# Designing a minibinder for the thioesterase PaaI

How can a helical protein grip a set of strands where greasy and charged side chains sit close together? This site on the hydroxyphenylacetyl-CoA thioesterase PaaI from Halobacteria offers valine, leucine and tyrosine alongside glutamates and arginines. A binder must cover the first group without leaving the second short of polar partners.

Target sequence: MADIDAVRRHIESDAYCETLGIDLVSLEEGMAKTRLEVTDDLTNFHGTPHGGAIYSLADAAFAAASNSDGETAVALETNISYLEAVEVGTVLTATADKTHDGGRTAEYEVVVADEGDERIATFRGRVYKP

Starting minibinder, 89 residues: SERELFLELQQRVMNAVHYYLKRDARRENPNFGRSALREAERLYEEYAQLLSDPELLAEFERRGRATVAALRNPAFLAQVRAALAEQEQ

All structures and effects here come from computation, not experiment. Each step mutates the baseline, the best design so far. Residues belong to the binder unless marked as the target's.

## Asparagine in place of Gln11, isoleucine in place of Thr67, alanine in place of Val80

Should these mutations be avoided? Yes, predicted binding drops sharply, and no reliable pose emerges.

In the baseline, Gln11 on helix 1 and Thr67 on helix 3 only graze target Gly102 and Arg126, respectively. Val80 on helix 4 rests against target Val74 and Tyr128. Alanine would cover less of that hydrophobic patch, though any of the three mutations could be responsible.

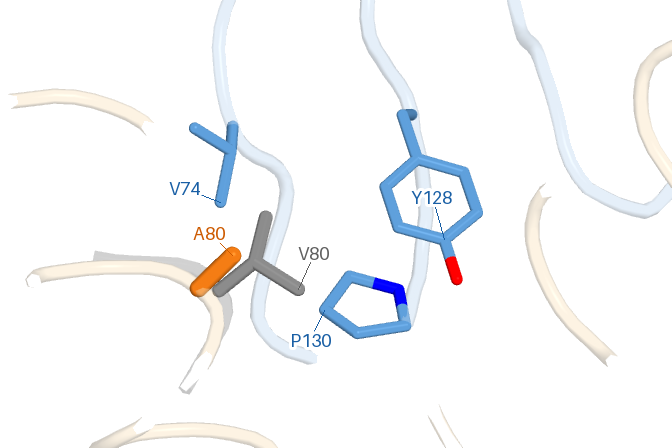
Alanine in place of Val80, overlaid on the baseline pose near target Val74, Tyr128 and Pro130, with the old side chain gray, the new orange and the target blue. Only one of the repeated predictions is pictured each time, with dashes for its possible hydrogen bonds; the text goes by what most predictions agree on, which may be fewer bonds.

## Aspartate in place of Asn29, isoleucine in place of Glu39

Does this pair tend to improve or spoil binding? It is predicted to spoil it badly, leaving the pose uncertain.

Neither Asn29, in a loop, nor Glu39, on helix 2, has a steady hold on the target. The contacts do not explain this result.

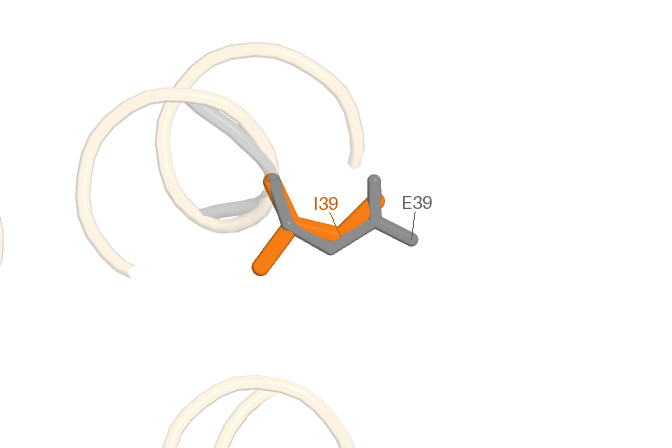
Isoleucine in place of Glu39, overlaid on the baseline pose, with no target residue near enough to draw.

## Glutamate in place of Gln11, phenylalanine in place of His18, isoleucine in place of Arg63

How should this variant rank against the baseline? Far below it in predicted binding, with no dependable placement.

His18 on helix 1 hydrogen-bonds to target Arg104 and Tyr128 and lies against Pro130. Phenylalanine keeps a ring but cannot make those bonds. On helix 3, isoleucine likewise cannot replace the salt bridge from Arg63 to target Glu107. These losses may matter, but cannot be separated from the new charge at position 11.

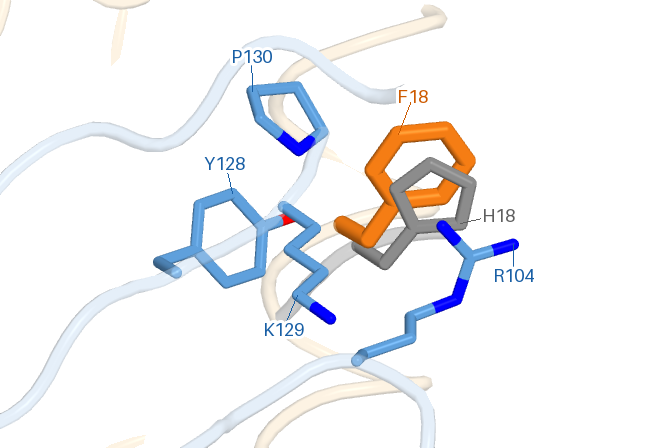
Phenylalanine in place of His18, with target Arg104, Tyr128, Lys129 and Pro130.

## Histidine in place of Arg62, glutamine in place of Thr67

Is this a pair to avoid? Yes, modelled binding falls steeply.

Arg62 on helix 3 forms a salt bridge with target Glu77. Histidine substitutes a hydrogen bond and some packing, while Gln67 merely brushes target Leu76. Ala66, Ala70 and His18 also lose their packing against target Glu77, Leu76 and Tyr128, respectively, suggesting a looser fit overall.

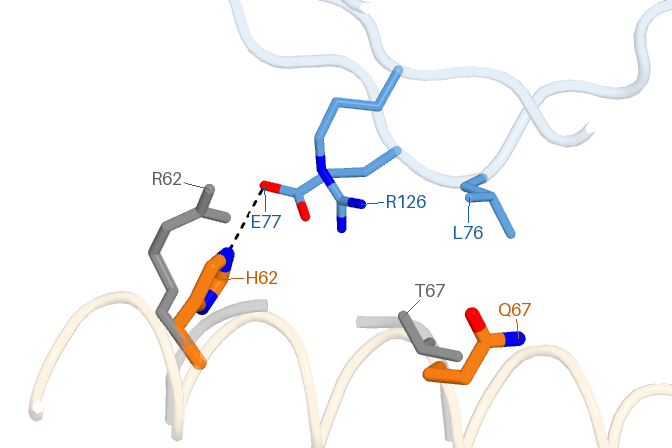
Histidine in place of Arg62 and glutamine in place of Thr67, with target Leu76, Glu77 and Arg126.

## Glutamate in place of Arg62, leucine in place of Phe76, isoleucine in place of Val80

Would these mutations help or harm binding? They are expected to harm it severely, and the complex cannot be modelled with confidence.

Glutamate would face target Glu77 with the same charge. On helix 4, Phe76 spans target Val74, Ala75, Leu76 and Tyr128, a patch that leucine may cover less well. Isoleucine adds bulk to the same region, so there are several plausible causes.

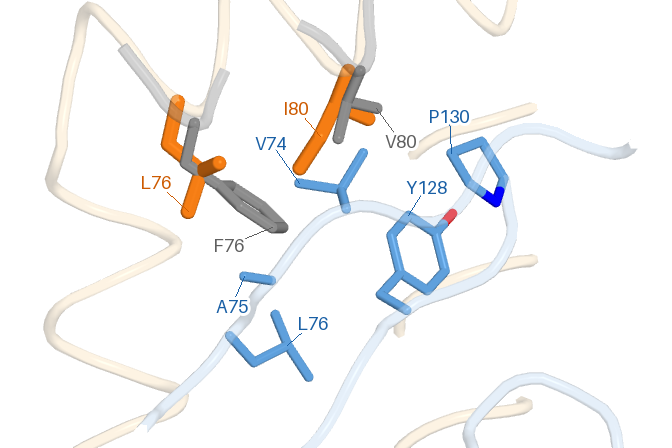
Leucine in place of Phe76 and isoleucine in place of Val80, with target Val74, Ala75, Leu76, Tyr128 and Pro130.

## Leucine in place of Arg63, isoleucine in place of Ala70

Where does this variant stand against the baseline? Far below it in computed binding, without a convincing pose.

Leucine gives up the salt bridge to target Glu107. Ala70 on helix 3 already touches target Leu76, so a branched side chain may crowd that spot. This step alone cannot distinguish the two effects.

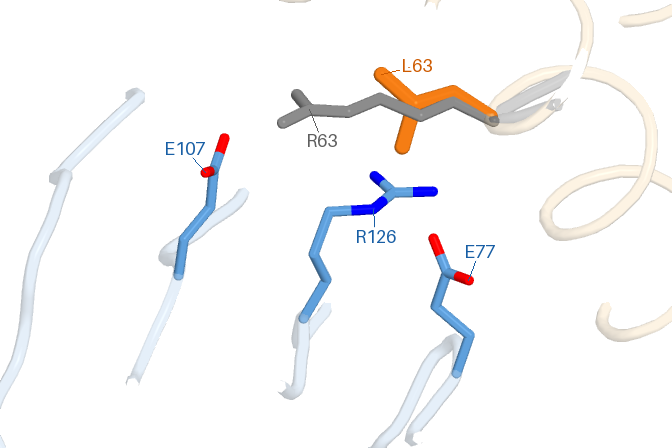
Leucine in place of Arg63, overlaid on the baseline pose near target Glu77, Glu107 and Arg126.

## Histidine in place of Gln11, arginine in place of Ala70

Should this combination be avoided? Yes, predicted binding plunges and the pose becomes unreliable.

Histidine brings a ring close to target Gly102, and arginine puts a long, charged side chain against target Leu76. As with isoleucine, position 70 may lack room, although neither mutation is tested alone.

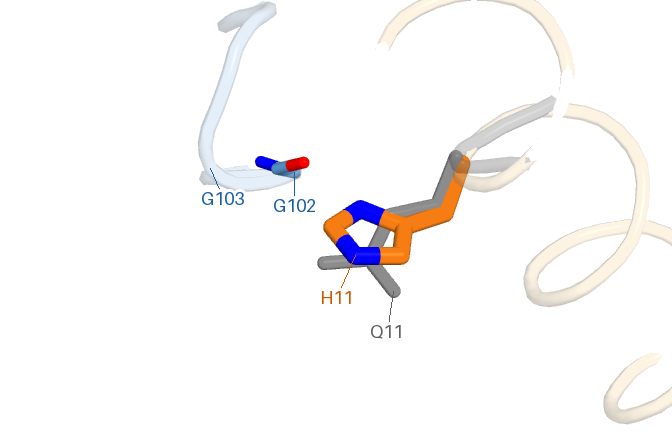
Histidine in place of Gln11, overlaid on the baseline pose near target Gly102 and Gly103.

## Aspartate in place of Gln11, isoleucine in place of Val13, serine in place of Ala66

Do these mutations tend to improve or spoil binding? They are predicted to improve it, and this variant becomes the baseline.

Where glutamine only grazed target Gly102, Asp11 settles against it and hydrogen-bonds to target His100. Ser66 on helix 3 keeps alanine's packing on target Glu77 and adds hydrogen bonds to Glu77 and Arg126. A hydroxyl suits this spot because it can both donate and accept. Position 13 on helix 1 makes no steady contact before or after.

Elsewhere, Met14 reaches target Leu76, and Arg62 no longer sits near the like charge of target Arg126. Ala70 and Ala83 lose touch with target Leu76 and Thr72, respectively. The new hydrogen bonds plausibly explain the gain, but the credit cannot be divided.

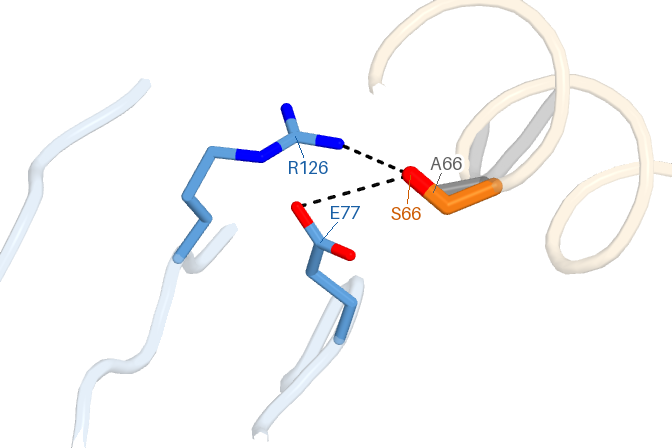
Serine in place of Ala66, with target Glu77 and Arg126.

## Glycine in place of Glu28, lysine in place of Gly33, leucine in place of Arg63

How does this variant rank in predicted binding? About level with the baseline, which stays.

Loop positions 28 and 33 remain off the interface. Leu63 loses the salt bridge to target Glu107, but lies against target Glu77 and Arg126 without repelling the latter. Ser66 loses its hydrogen bonds, as does Thr67, which bonds to target Arg126 in this baseline. Meanwhile, Phe6 packs against target Arg126, Arg3 approaches its like charge, and Asp11 bonds to target Thr105.

Gains and losses appear to cancel. Tolerance of Leu63 here casts suspicion on Ile70 in the earlier pair, though the baselines differ.

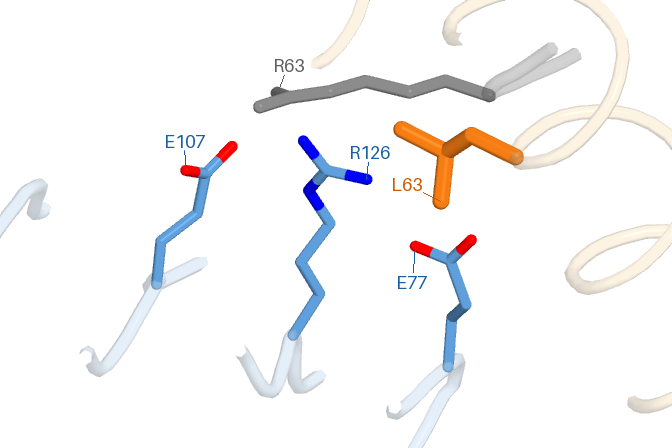
Leucine in place of Arg63, with target Glu77, Glu107 and Arg126.

## Histidine in place of Asp11, proline in place of Arg63, phenylalanine in place of Thr67

Is this set best avoided? Yes, expected binding collapses, with no trustworthy pose.

The mutations remove the carboxylate that bonds to target His100, the charge that pairs with target Glu107 and the hydroxyl that bonds to target Arg126. Proline may also distort helix 3.

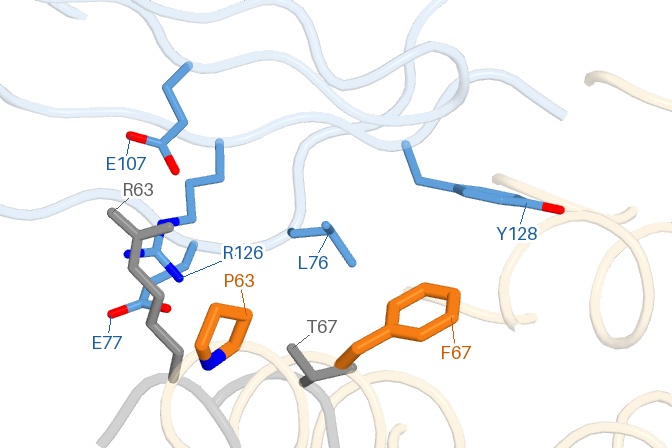
Proline in place of Arg63 and phenylalanine in place of Thr67, with target Leu76, Glu77, Glu107, Arg126 and Tyr128.

## Asparagine in place of Leu7, tyrosine in place of His18, lysine in place of Arg63

Are these mutations likely to strengthen or weaken binding? They weaken it greatly in the prediction, and the binder's position is unresolved.

Leu7 on helix 1 gives target His100 a hydrophobic surface that asparagine lacks. Tyrosine can hydrogen-bond, but may be too long for the place His18 fills beside target Arg104 and Tyr128. Lysine keeps the charge at position 63, making it a less obvious suspect.

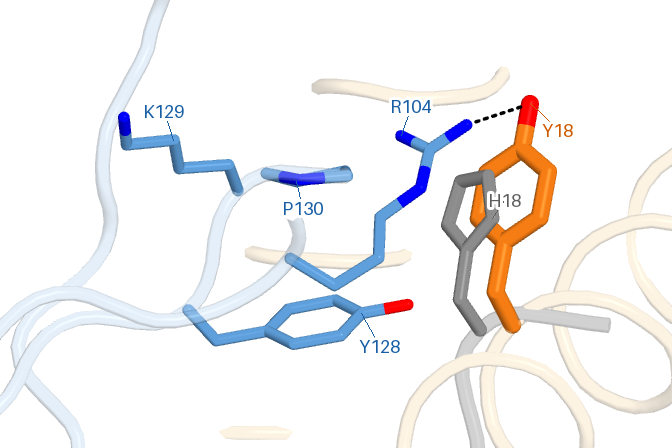
Tyrosine in place of His18, with target Arg104, Tyr128, Lys129 and Pro130.

## Phenylalanine in place of His18, leucine in place of Phe60, methionine in place of Thr67

How should this variant be ranked? Far below the baseline in modelled binding, with its pose in doubt.

Phenylalanine again removes the hydrogen-bonding ring at position 18, and methionine removes the hydroxyl facing target Arg126. Phe60 on helix 3 has no lasting target contact, so any effect of replacing it is probably indirect.

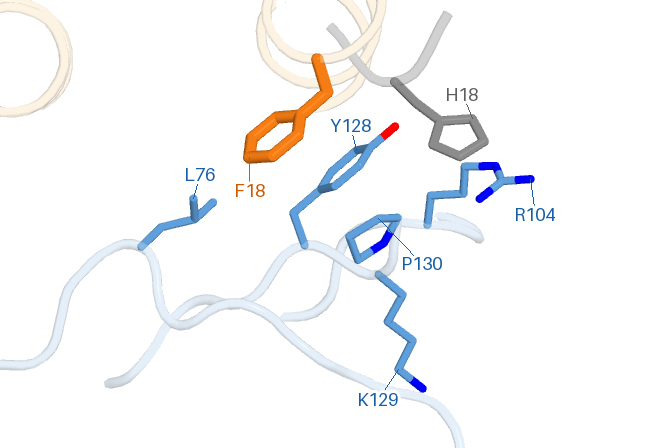
Phenylalanine in place of His18, with target Leu76, Arg104, Tyr128, Lys129 and Pro130.

## Serine in place of Asn29, alanine in place of Gln79

Should these mutations be avoided? No, they boost predicted binding and are carried into a new baseline.

Loop position 29 stays clear of the target. On helix 4, Ala79 touches target Val74 just as glutamine did, and Ala70 regains its contact with target Leu76. A small, nonpolar, helix-favoring residue may let the binder sit more snugly, though a contribution from Ser29 cannot be excluded.

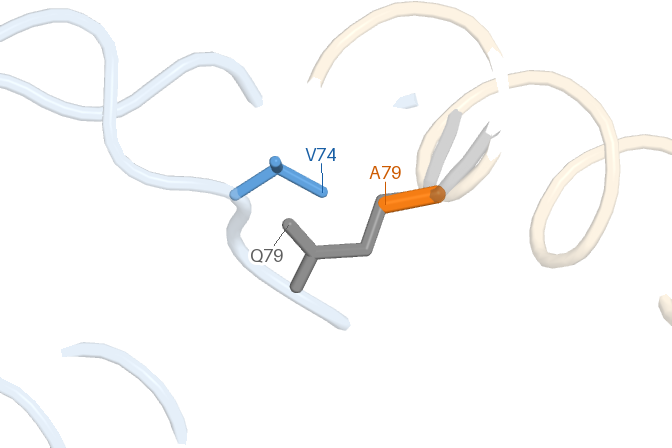
Alanine in place of Gln79, with target Val74.

## Alanine in place of His18, arginine in place of Phe76, valine in place of Ala83

Does this set tend to improve or spoil binding? It is computed to spoil it badly, yielding no credible pose.

Alanine strips away the ring and hydrogen bonds of His18. Arginine brings charge to the hydrophobic patch around target Val74 and Leu76, while valine adds bulk where Ala83 on helix 4 meets target Pro130. Any of these could disturb the fit.

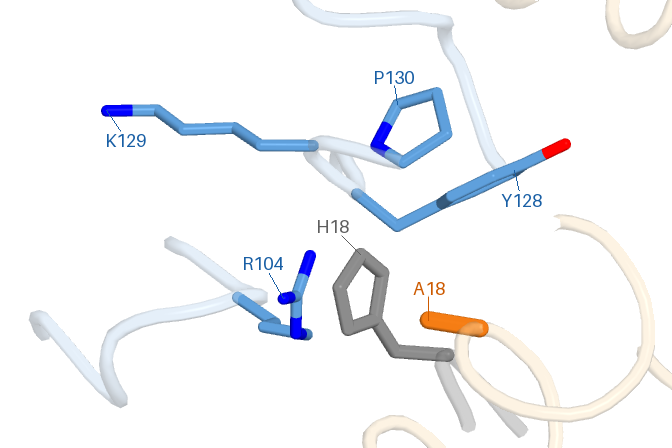
Alanine in place of His18, with target Arg104, Tyr128, Lys129 and Pro130.

## Lysine in place of Arg62, methionine in place of Ala79

Where does this pair rank in predicted binding? Below the baseline.

Lys62 preserves the salt bridge to target Glu77, and Met79 still touches target Val74. However, Ser66 and Thr67 lose their hydrogen bonds to target Arg126, and Ala70 leaves target Leu76. Either mutation may nudge helix 3, so keeping a residue's own contacts does not guarantee those of its neighbors.

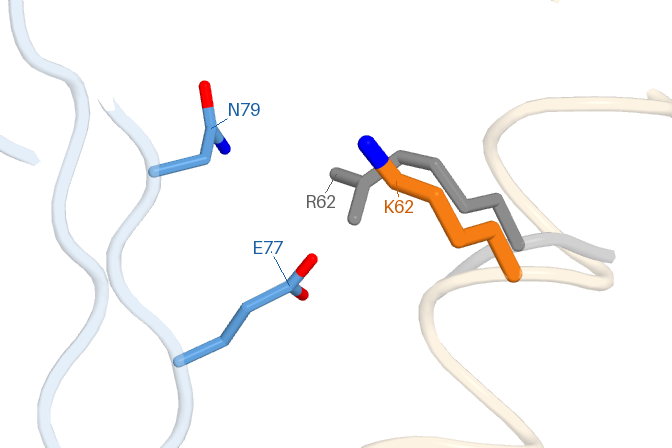
Lysine in place of Arg62, with target Glu77 and Asn79.

## Tryptophan in place of Asn15, tryptophan in place of Tyr44, histidine in place of Arg63

Should this combination be avoided? Not necessarily; it is roughly neutral for predicted binding, and the baseline stays.

On helix 1, Asn15 only skims target Gly102 and Arg104, whereas tryptophan bonds to the Gly102 backbone and lies against Gly103 and Arg104. Position 44 on helix 2 loses its faint contact with target Arg126. His63 keeps the packing and backbone hydrogen bond to target Arg126, shedding both the repulsion there and the salt bridge to target Glu107.

Gln10 now bonds to target Glu107, and Val80 reaches target Pro130. Against that, His18 loses its bond to target Arg104, and Met14 and Ala70 leave target Leu76. The exchanges seem to balance.

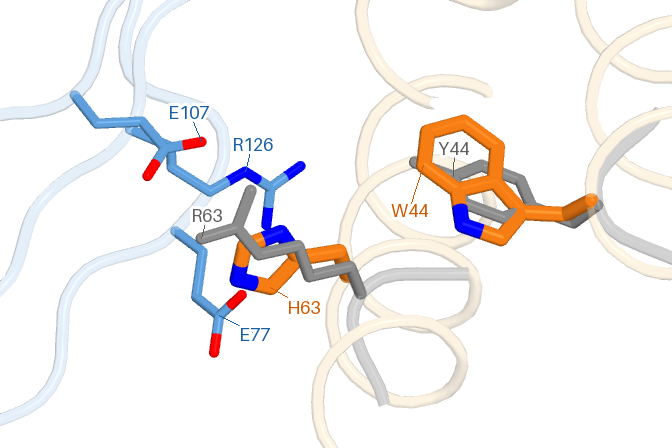
Histidine in place of Arg63 and tryptophan in place of Tyr44, with target Glu77, Glu107 and Arg126.

## The resulting design

The best design carries Asp11, Ile13, Ser29, Ser66 and Ala79. Its predicted binding is far better than that of the start, and its interface is modelled with confidence.

Final sequence: SERELFLELQDRIMNAVHYYLKRDARRESPNFGRSALREAERLYEEYAQLLSDPELLAEFERRGRSTVAALRNPAFLAAVRAALAEQEQ

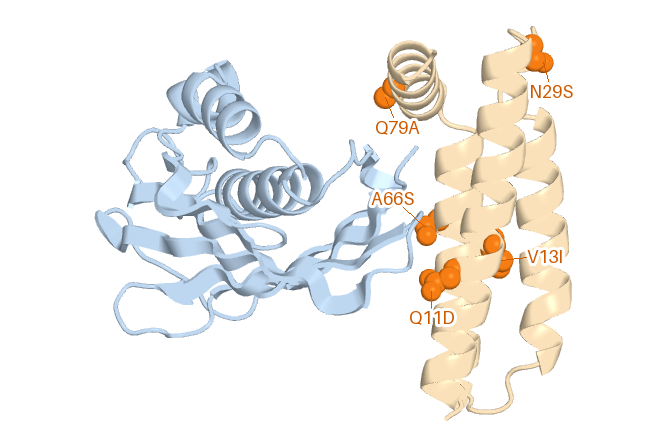
The whole final complex, with the target pale blue, the binder pale orange and side chains that differ from the start as orange spheres.

## What this target wants

The predictions favor hydrophobic cover for target Val74, Leu76 and Tyr128, supplied by Met14, Leu21, Phe76 and Val80, with small alanines at positions 70 and 79. Leu7 covers target His100, while Ala83 and Leu84 meet target Pro130, whose backbone bonds to Gln87.

Beside this patch, they favor compact polar side chains: Asp11 for target His100, His18 for target Arg104 and Tyr128, Ser66 for target Glu77 and Arg126, and Thr67 for target Arg126. Arginine is the preferred partner for target Glu77 at position 62. Position 63 is more forgiving, since variants with leucine or histidine can hold level without the salt bridge to target Glu107.

The predictions argue against replacing His18, Thr67 or Phe76, enlarging Ala70, or removing the positive charge at position 62. Each warning rests on mutations made in combination, so it is an inference about the position concerned.